Shaping a nanobody against RAD51 homolog 3

A tyrosine on a short strand is the landmark of this site on RAD51 homolog 3, a mammalian DNA repair protein. Beside it lie hydrophobic side chains and helices bearing acidic residues. The binder is a nanobody of 124 residues. Every structure and binding effect described here comes from computation, with no measurement behind it.

Target sequence: MQLAVDVQIPECFGGVEGEAVFIDTEGSFMVDRVVDLATACIQHLHLIAGMHMGEEHPKALEDFTLENILSHIYYFRCRDYTELLAQVYLLPDFLSEHSKVRLVIVDGIASPFRHDLDDLSLRTRLLNGLAQQMISLANNHKLAVSILS

Starting nanobody: QVQLVESGGGSVQAGGSLRLSCAASGSISDIVQMAWFRQAPGKGREGVAVILEIKRYADAVKGRFTISQDNAKNTLYLQMNSLKPEDTAMYYCAAKDYDSYIRFYIDDPDGYYWGQGTQVTVSS

Computed backbone of the complex, before any changes:
Amino acid sequence: MQLAVDVQIPECFGGVEGEAVFIDTEGSFMVDRVVDLATACIQHLHLIAGMHMGEEHPKALEDFTLENILSHIYYFRCRDYTELLAQVYLLPDFLSEHSKVRLVIVDGIASPFRHDLDDLSLRTRLLNGLAQQMISLANNHKLAVSILS
Amino acid sequence: QVQLVESGGGSVQAGGSLRLSCAASGSISDIVQMAWFRQAPGKGREGVAVILEIKRYADAVKGRFTISQDNAKNTLYLQMNSLKPEDTAMYYCAAKDYDSYIRFYIDDPDGYYWGQGTQVTVSS
């Protein structure tokens, strides 16, 4: 969750001014925690802006608000293997339409395979294929991928 | 598919209270997030309150409005206290499922099923 806020930090503070995609397979995403992290980040950047001369830093923070930070996180809930594969299949089109996305997080990538598929060989093959697709996405769209198991 | 029917709108004096209800039917087990939106004459539709794991409110209504839901998730409520003339609007019940992405900012209109709306009028 920290990365989904940090990717949005304005360039004058050393950030990339990007957006985030969060794919949640375990239901572990908590809006309360994102709110807390975003609030702390806003307060910290305002402190830094007060240490600089000029308008660049304060102006960059005019739109660095809690609601705008939340508006730049795209949350996808995938409850089973079929939903996860479908979402990953559609992701290139989504990223082409949302060119500011610089980070894709997949939380619990292996979980749907343990719950939905009994064949260990099939699970391993499908999981490896999925990981390869995510690496290809990162290269093709010039973005970071964070995969959590 | 989800169907939403609002009720409880009406006219009230400033400082008064109203309780809006929204009956949800159809594929309600797939609903992930519910909300109330409002639209004043000549303005865009704006978010009022959202409920998922937590409740979040627009700044203009914090402390005055309370969103709630029954245990079966087939009825959504909005308790509106200390009403002001600025709260005059058509109020819409909204629900979204996992068919698309979710953004957690209050004014996000994307991906919702909508009710028909119920009018709330607050006279000064």
């Amino acid at each position: 969750m920290q990365l989904a806020v940090d990717v949005q930090i304005p360039e004058c503070f050393g950030g990339v001014e990007g957006e985030a995609v969060f794919i949640d397979t375990e239901g572990s995403f908590m809006v309360d925690r994102v709110v807390d992290l975003a609030t702390a980040c806003i307060q910290h950047l305002h402190l830094i802006a007060g240490m600089h001369m000029g308008e660049e830093h304060p102006k960059a923070l005019e739109d660095f608000t809690l609601e705008n930070i939340l508006s730049h996180i795209y949350y996808f809930r995938c409850r089973d293997y079929t939903e996860l594969l479908a979402q990953v299949y559609l992701l290139p089109d989504f990223l082409s339409e949302h060119s500011k996305v610089r980070l894709v997080i997949v939380d619990g990538i292996a979980s749907p395979f343990r719950h939905d598929l009994d064949d260990l060989s099939l699970r391993t093959r499908l999981l490896n294929g999925l990981a390869q697709q995510m690496i290809s996405l990162a290269n093709n769209h010039k973005l970071a991928v964070s995969i959590l198991s | 598919q989800v169907q939403l029917v609002e009720s409880g709108g009406g006219s009230v004096q400033a400082g008064g209270s109203l309780r809006l209800s929204c009956a949800a039917s159809g594929s309600i087990s797939d609903i992930v997030q519910m909300a109330w939106f409002r639209q004043a004459p000549g303005k865009g539709r704006e978010g009022v309150a959202v409920i998922l794991e937590i409740k979040r409110y627009a700044d203009a209504v914090k402390g005055r409005f309370t969103i709630s839901q029954d245990n079966a998730k087939n009825t959504l409520y909005l308790q509106m206290n200390s009403l002001k003339p600025e709260d005059t609007a058509m109020y819409y019940c909204a629900a979204k499922d996992y068919d698309s992405y979710i953004r957690f900012y209050i004014d996000d209109p994307d991906g919702y099923y909508w009710g028909q709306g119920t009018q709330v009028t607050v006279s000064s």

Numbering runs sequentially along each chain, without an antibody scheme. Each step changes the incumbent, the best design so far, and is compared with it.

At the start, the binder's CDR3 loop makes most of the contacts, lying along target Tyr74 and Tyr75 and reaching the helix that holds target Glu67 and Ser71. In CDR2, binder Ile54 rests on target Asp32 and binder Arg56 pairs with target Glu67. In CDR1, binder Asp30 pairs with target Arg79.

Step 1. Is complex formation with the target favoured or disfavoured by R56I+R103G?

Result: Strongly disfavoured, by prediction. The changes remove binder Arg56's salt bridge to target Glu67, along with binder Arg103's contact with target Ser71 and Tyr74 and its hydrogen bond to the Ser71 backbone. The variant has no reliable pose, and either loss could be responsible. The starting design stays.

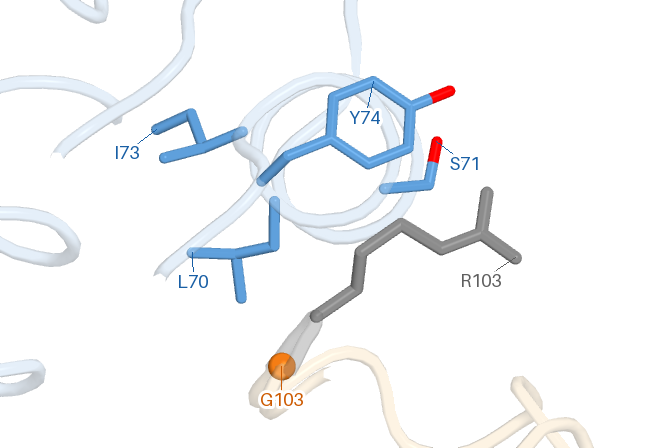
R103G overlaid on the incumbent's pose near target Ser71 and Tyr74, with the old side chain gray, the new one orange and target residues blue. The close-ups each come from a single predicted structure, whose polar contacts are dashed; the text follows the consensus of the predictions, so the two can differ.

Step 2. How would you describe the impact of I102F on binding?

Result: Very negative, the prediction says. Binder Ile102, in CDR3, leans on target Tyr75 and hydrogen-bonds to it backbone to backbone. Phenylalanine keeps the hydrophobic character in a different shape, yet the complex cannot be placed with confidence. The contacts do not say why, and Ile102 stays.

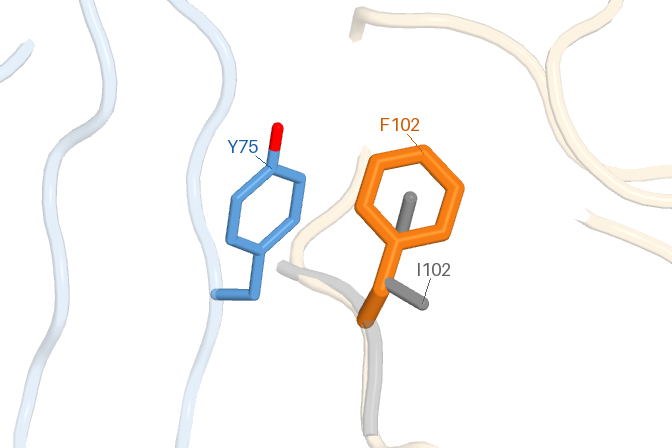
I102F beside target Tyr75.

Step 3. Would you expect Y101G+Y105G to loosen this binder's hold on the target?

Result: No, the predicted hold tightens. Binder Tyr101 lies against target Tyr74, Phe76 and Phe94, whereas Gly101 forms a backbone hydrogen bond with target Tyr75. Binder Tyr105 covers target Glu67, Leu70 and Ser71, which Gly105 only grazes.

Elsewhere, binder Tyr98 gains contact with target Tyr75, and binder Asp108 meets and hydrogen-bonds to target Ser71, while binder Arg103 loses its bond to that residue's backbone. Shedding the rings may let CDR3 settle better along the strand, though neither change can be credited alone. Both are carried forward.

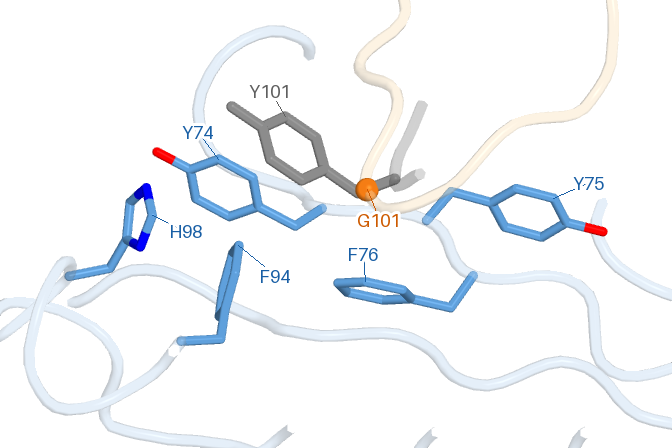
Y101G near target Tyr74, Tyr75, Phe76 and Phe94.

Step 4. Could E53P+D99G give the binder a tighter hold on the target?

Result: No, a much looser hold is predicted. Binder Glu53, in CDR2, has a backbone hydrogen bond to target Asp32 despite their like charges, and binder Asp99 only brushes target Tyr75. Proline removes the repulsion but also the backbone NH, while glycine makes CDR3 more flexible. Either might explain why no dependable pose remains. The pair is dropped.

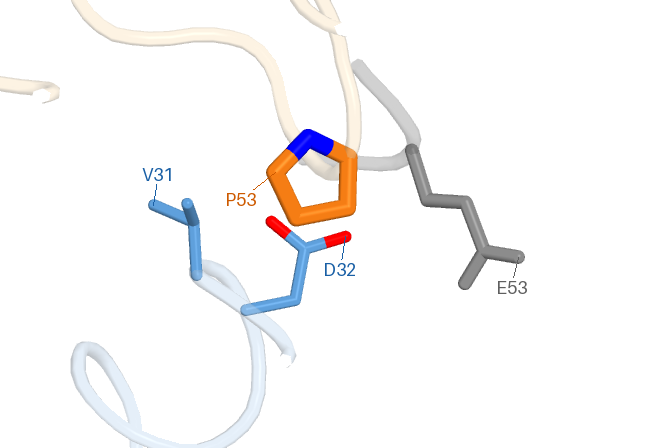
E53P overlaid on the incumbent's pose near target Val31 and Asp32.

Step 5. Gain, loss or no change from I54R?

Result: A predicted gain. Binder Ile54 simply rests against target Asp32. Arg54 keeps that contact and adds a backbone hydrogen bond to Asp32 and a salt bridge to target Asp36. A long, positive side chain appears to suit this acidic helix. Arg54 joins both glycines in the incumbent.

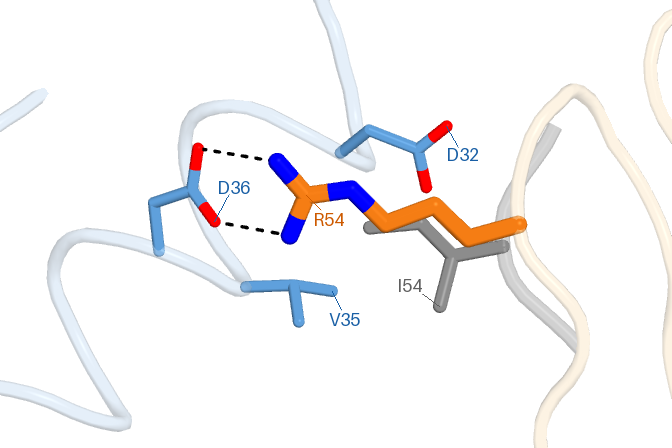
I54R beside target Asp32, Val35 and Asp36.

Step 6. Is complex formation favoured or disfavoured by Q33Y?

Result: Neither; predicted formation is about the same. Binder residue 33, in CDR1, only skims target Val31 as either glutamine or tyrosine, so the ring seems to find little to do. Binder Leu52 and Glu53 gain contacts with target Asp32, and binder Tyr98 with target Phe29, without net benefit. Gln33 stays.

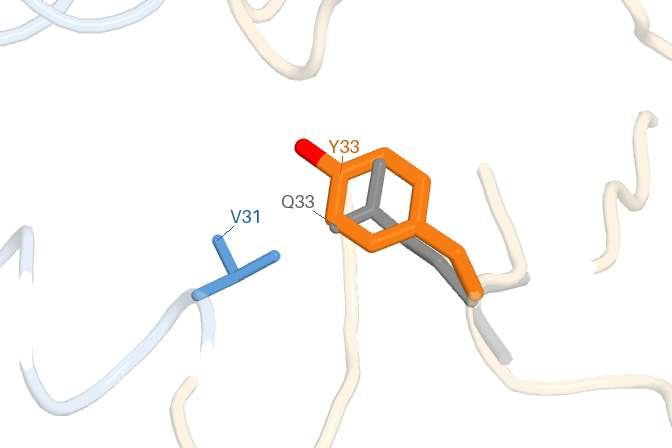
Q33Y beside target Val31.

Step 7. What impact would R54N+R56A have on binding?

Result: Strongly negative, most likely, as modelled. These binder arginines form CDR2's salt bridges to target Asp36 and Glu67. Neutral, shorter side chains can replace neither, and no convincing complex emerges. Lost charge pairing is a plausible cause, although the shares cannot be separated. Both arginines stay.

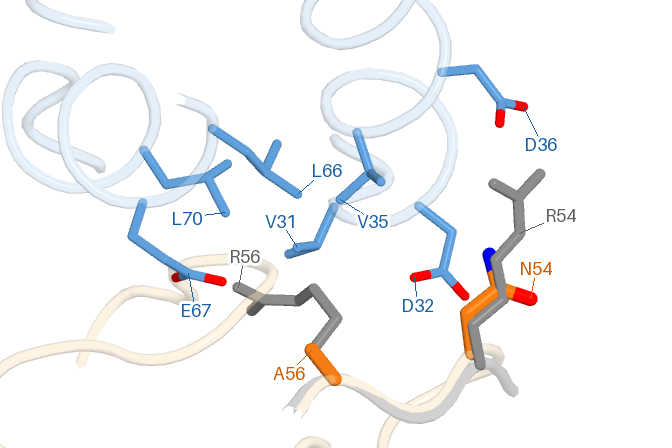
R54N+R56A overlaid on the incumbent's pose near target Asp32, Asp36 and Glu67.

Step 8. Would you expect Y98V to loosen the binder's hold?

Result: No, the computed hold is essentially unchanged. Binder Tyr98 sits against target Tyr75, while the smaller Val98 meets target Arg77 instead. One contact seems to substitute for the other, suggesting that this CDR3 position does not need a ring. The incumbent keeps Tyr98.

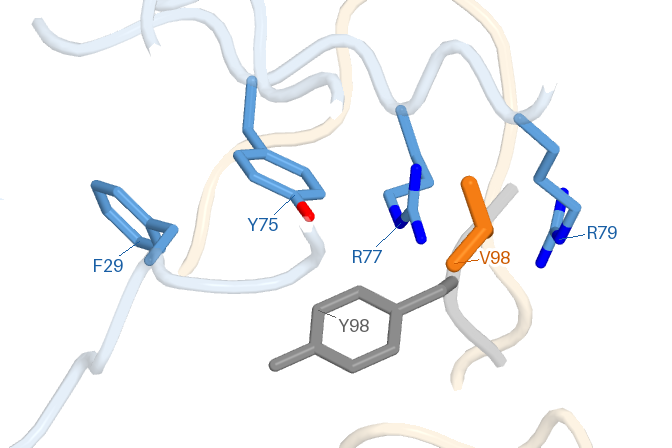
Y98V near target Tyr75 and Arg77.

Step 9. Could R103F give the binder a tighter hold?

Result: No, the modelled hold is far looser. Binder Arg103 lies along target Ser71 and Tyr74. Phenylalanine might seem a good partner for a tyrosine, but it lacks arginine's flexibility and charged tip, and the variant finds no trustworthy pose. It is set aside.

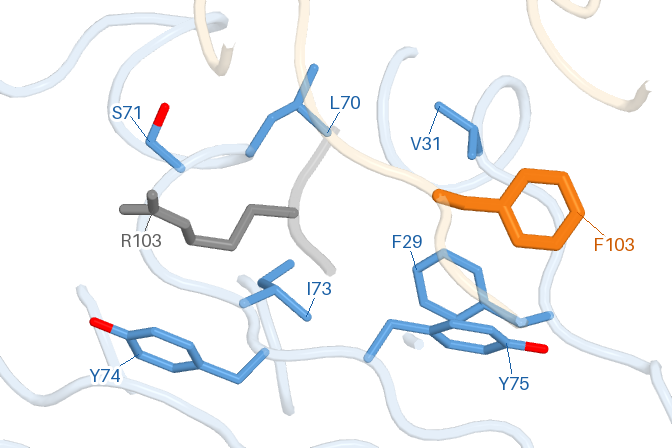
R103F overlaid on the incumbent's pose near target Ser71, Tyr74 and Tyr75.

Step 10. Gain, loss or no change from R103T?

Result: A large predicted loss. Threonine is polar but short, and may be unable to span target Ser71 and Tyr74 as binder Arg103 does. Again the placement is uncertain. Neither a ring nor a small polar group substitutes here, so Arg103 stays.

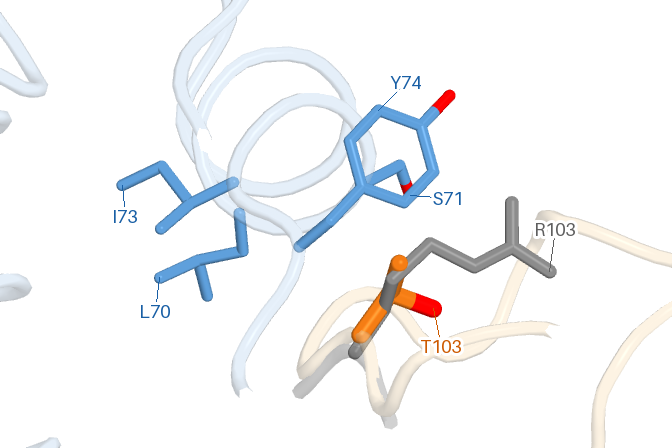
R103T near target Ser71 and Tyr74.

Step 11. Does G105D favour or disfavour complex formation?

Result: It strongly disfavours it in the prediction. Binder Gly105 sits lightly against target Glu67, Leu70 and Ser71. With aspartate, no clear binding arrangement survives. Tyrosine once fitted here, so bulk alone is an unlikely cause, and a negative charge near Glu67 is a better suspect. Gly105 stays.

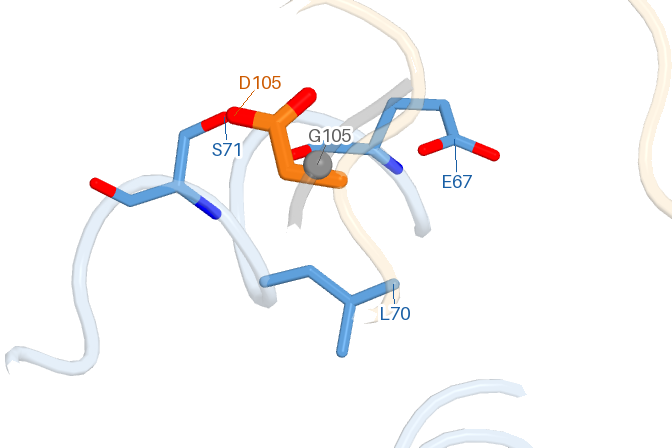
G105D overlaid on the incumbent's pose near target Glu67, Leu70 and Ser71.

Step 12. How would you describe the impact of R103I+I106R on binding?

Result: Very negative, going by the computation. Binder Ile106 touches target Glu67 and hydrogen-bonds to it through its backbone. An arginine there could in principle pair with the acid, but binder Arg103 leaves target Ser71 and Tyr74 at the same time, and the pose becomes unreliable. Given the earlier results at 103, this says little about I106R alone. Neither is kept.

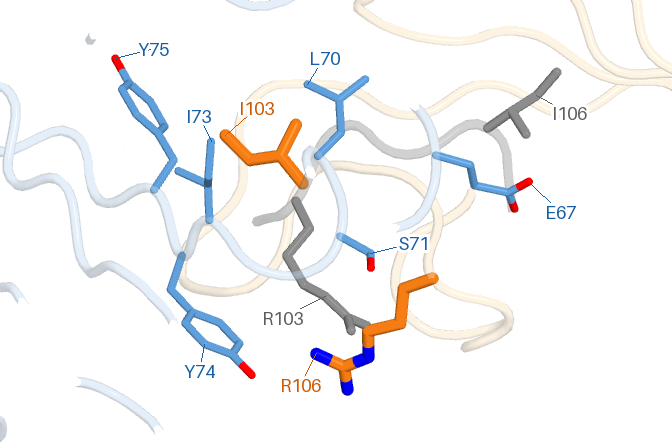
R103I+I106R near target Glu67, Ser71 and Tyr74.

Step 13. Would you expect R54F to loosen the binder's hold?

Result: Yes, it is predicted to loosen greatly. Phenylalanine cannot reproduce binder Arg54's salt bridge to target Asp36, and no credible pose is found. Isoleucine held a pose without that bridge, so the rigid ring may also fit poorly beside target Asp32. Arg54 stays.

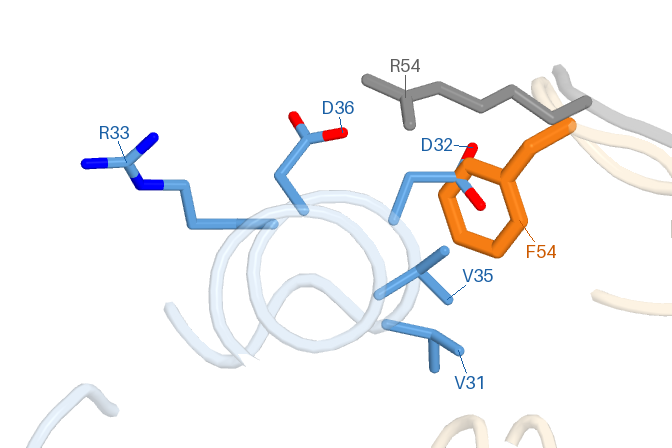
R54F overlaid on the incumbent's pose near target Asp32, Val35 and Asp36.

Step 14. Could R56K give the binder a tighter hold?

Result: No, a much looser one is expected. Lysine preserves the positive charge that binder Arg56 offers target Glu67, yet the complex is no longer well defined. Arginine's longer reach and flat, branched tip may matter as well as its charge. Arg56 stays.

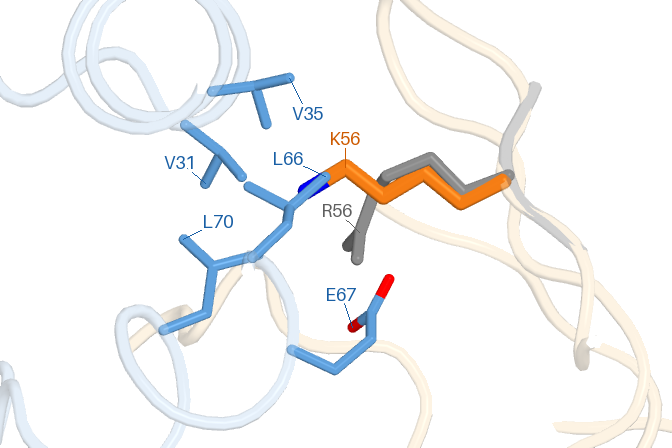
R56K overlaid on the incumbent's pose near target Leu66, Glu67 and Leu70.

Step 15. Gain, loss or no change from R54I+S100K?

Result: A predicted loss. Binder Ile54 touches target Asp32 and Val35 but lacks the arginine's backbone bond to Asp32 and salt bridge to target Asp36. In CDR3, binder Ser100 hydrogen-bonds to target Gln87, whereas Lys100 merely brushes target Tyr75. The setback agrees with step 5, leaving the cost of S100K unknown. The incumbent stands.

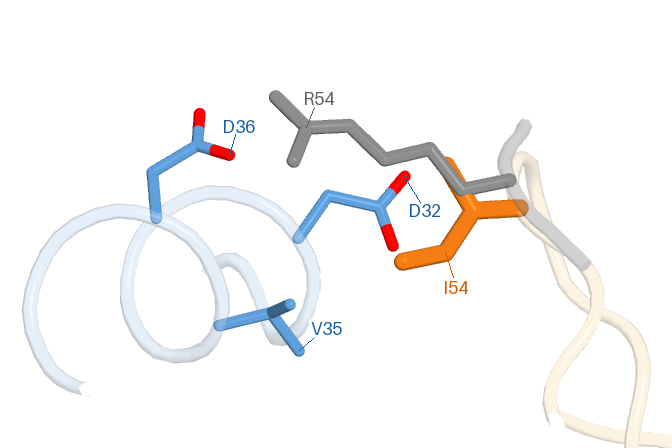
R54I beside target Asp32, Val35 and Asp36.

Step 16. Is complex formation favoured or disfavoured by I102V+G105S?

Result: Disfavoured, as computed. Binder Val102 keeps isoleucine's contact and backbone bond with target Tyr75. Binder Ser105 presses on target Leu70 and Ser71 more than glycine does, and binder Arg54 gains contact with target Val35. However, binder Asp108 loses its contact and hydrogen bond with Ser71. The serine may displace it, but the changes are not tested apart. Both are dropped.

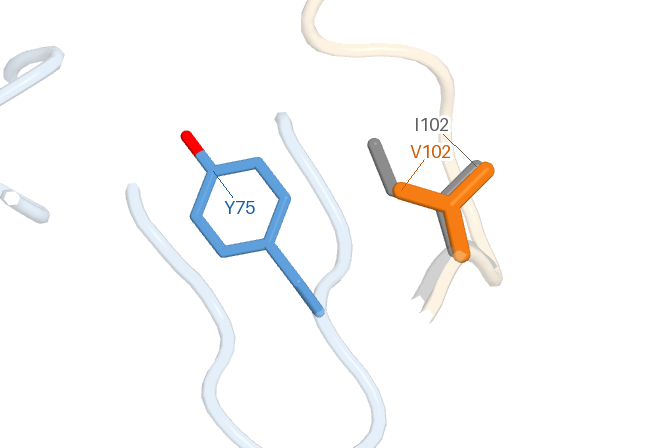
I102V beside target Tyr75.

Step 17. What impact would I102W have on binding?

Result: Negative, most likely, on the prediction. Binder Trp102 keeps the backbone bond to target Tyr75, but its side chain lies on target Tyr74 and Phe76 instead of Tyr75. Binder Arg54 gains contact with target Val35, and binder Tyr98 meets target Phe29 and hydrogen-bonds to its backbone. These additions do not compensate, perhaps because isoleucine's fit against Tyr75 matters more. Ile102 stays.

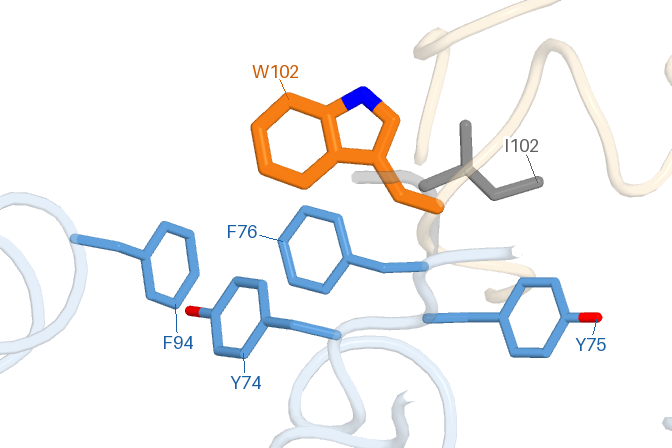
I102W near target Tyr74, Tyr75 and Phe76.

Step 18. Would you expect F104L to loosen the binder's hold?

Result: Yes, the modelled hold loosens sharply. Binder Phe104, in CDR3, nestles among target Phe29, Val31 and Tyr75. Leucine is hydrophobic too, but gives no secure pose. This patch probably needs the broad, flat ring, so Phe104 stays.

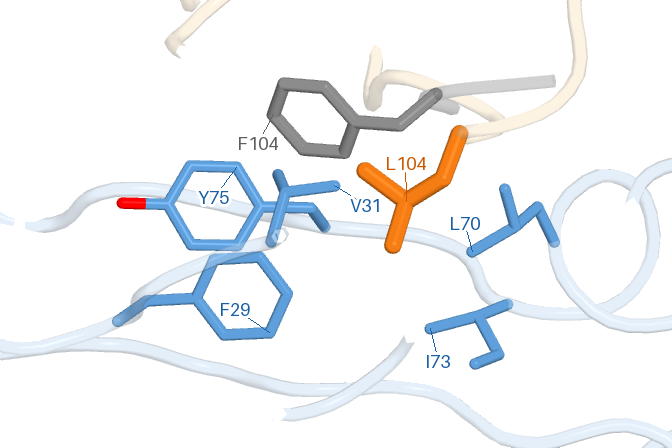
F104L near target Phe29, Val31 and Tyr75.

The best design overall carries I54R+Y101G+Y105G. It is predicted to bind far better than the start, with moderate confidence in its modelled interface.

Final nanobody: QVQLVESGGGSVQAGGSLRLSCAASGSISDIVQMAWFRQAPGKGREGVAVILERKRYADAVKGRFTISQDNAKNTLYLQMNSLKPEDTAMYYCAAKDYDSGIRFGIDDPDGYYWGQGTQVTVSS

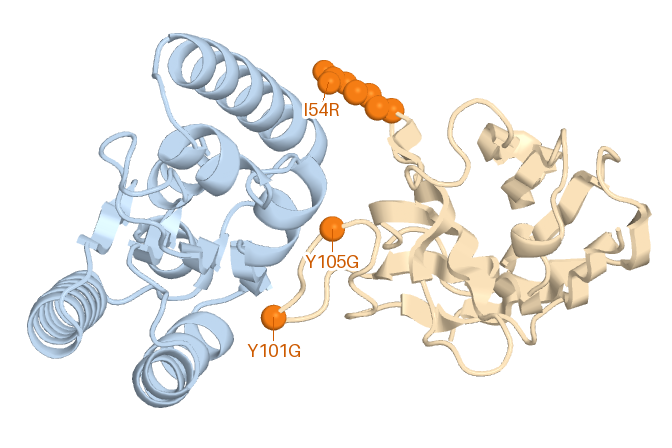
The final complex, with the target pale blue, the binder pale orange and side chains that differ from the start as orange spheres.

The predictions favour a CDR3 that hydrogen-bonds backbone to backbone with target Tyr75, through binder Gly101 and Ile102. They prefer isoleucine to an aromatic at 102, arginine at 103 across target Ser71 and Tyr74, and phenylalanine at 104 in the hydrophobic patch. Glycines at binder positions 101 and 105 are favoured as a pair. Binder Ser100, Ile106 and Asp108 supply hydrogen bonds to target Gln87, Glu67 and Ser71, respectively, though their individual worth is untested.

In CDR2, the predictions favour arginines at 54 and 56, facing target Asp36 and Glu67. Binder positions 33 and 98 tolerate the changes tried. The results argue against removing those arginines, putting an acid at 105, or assuming that lysine can stand in for Arg56 or leucine for Phe104.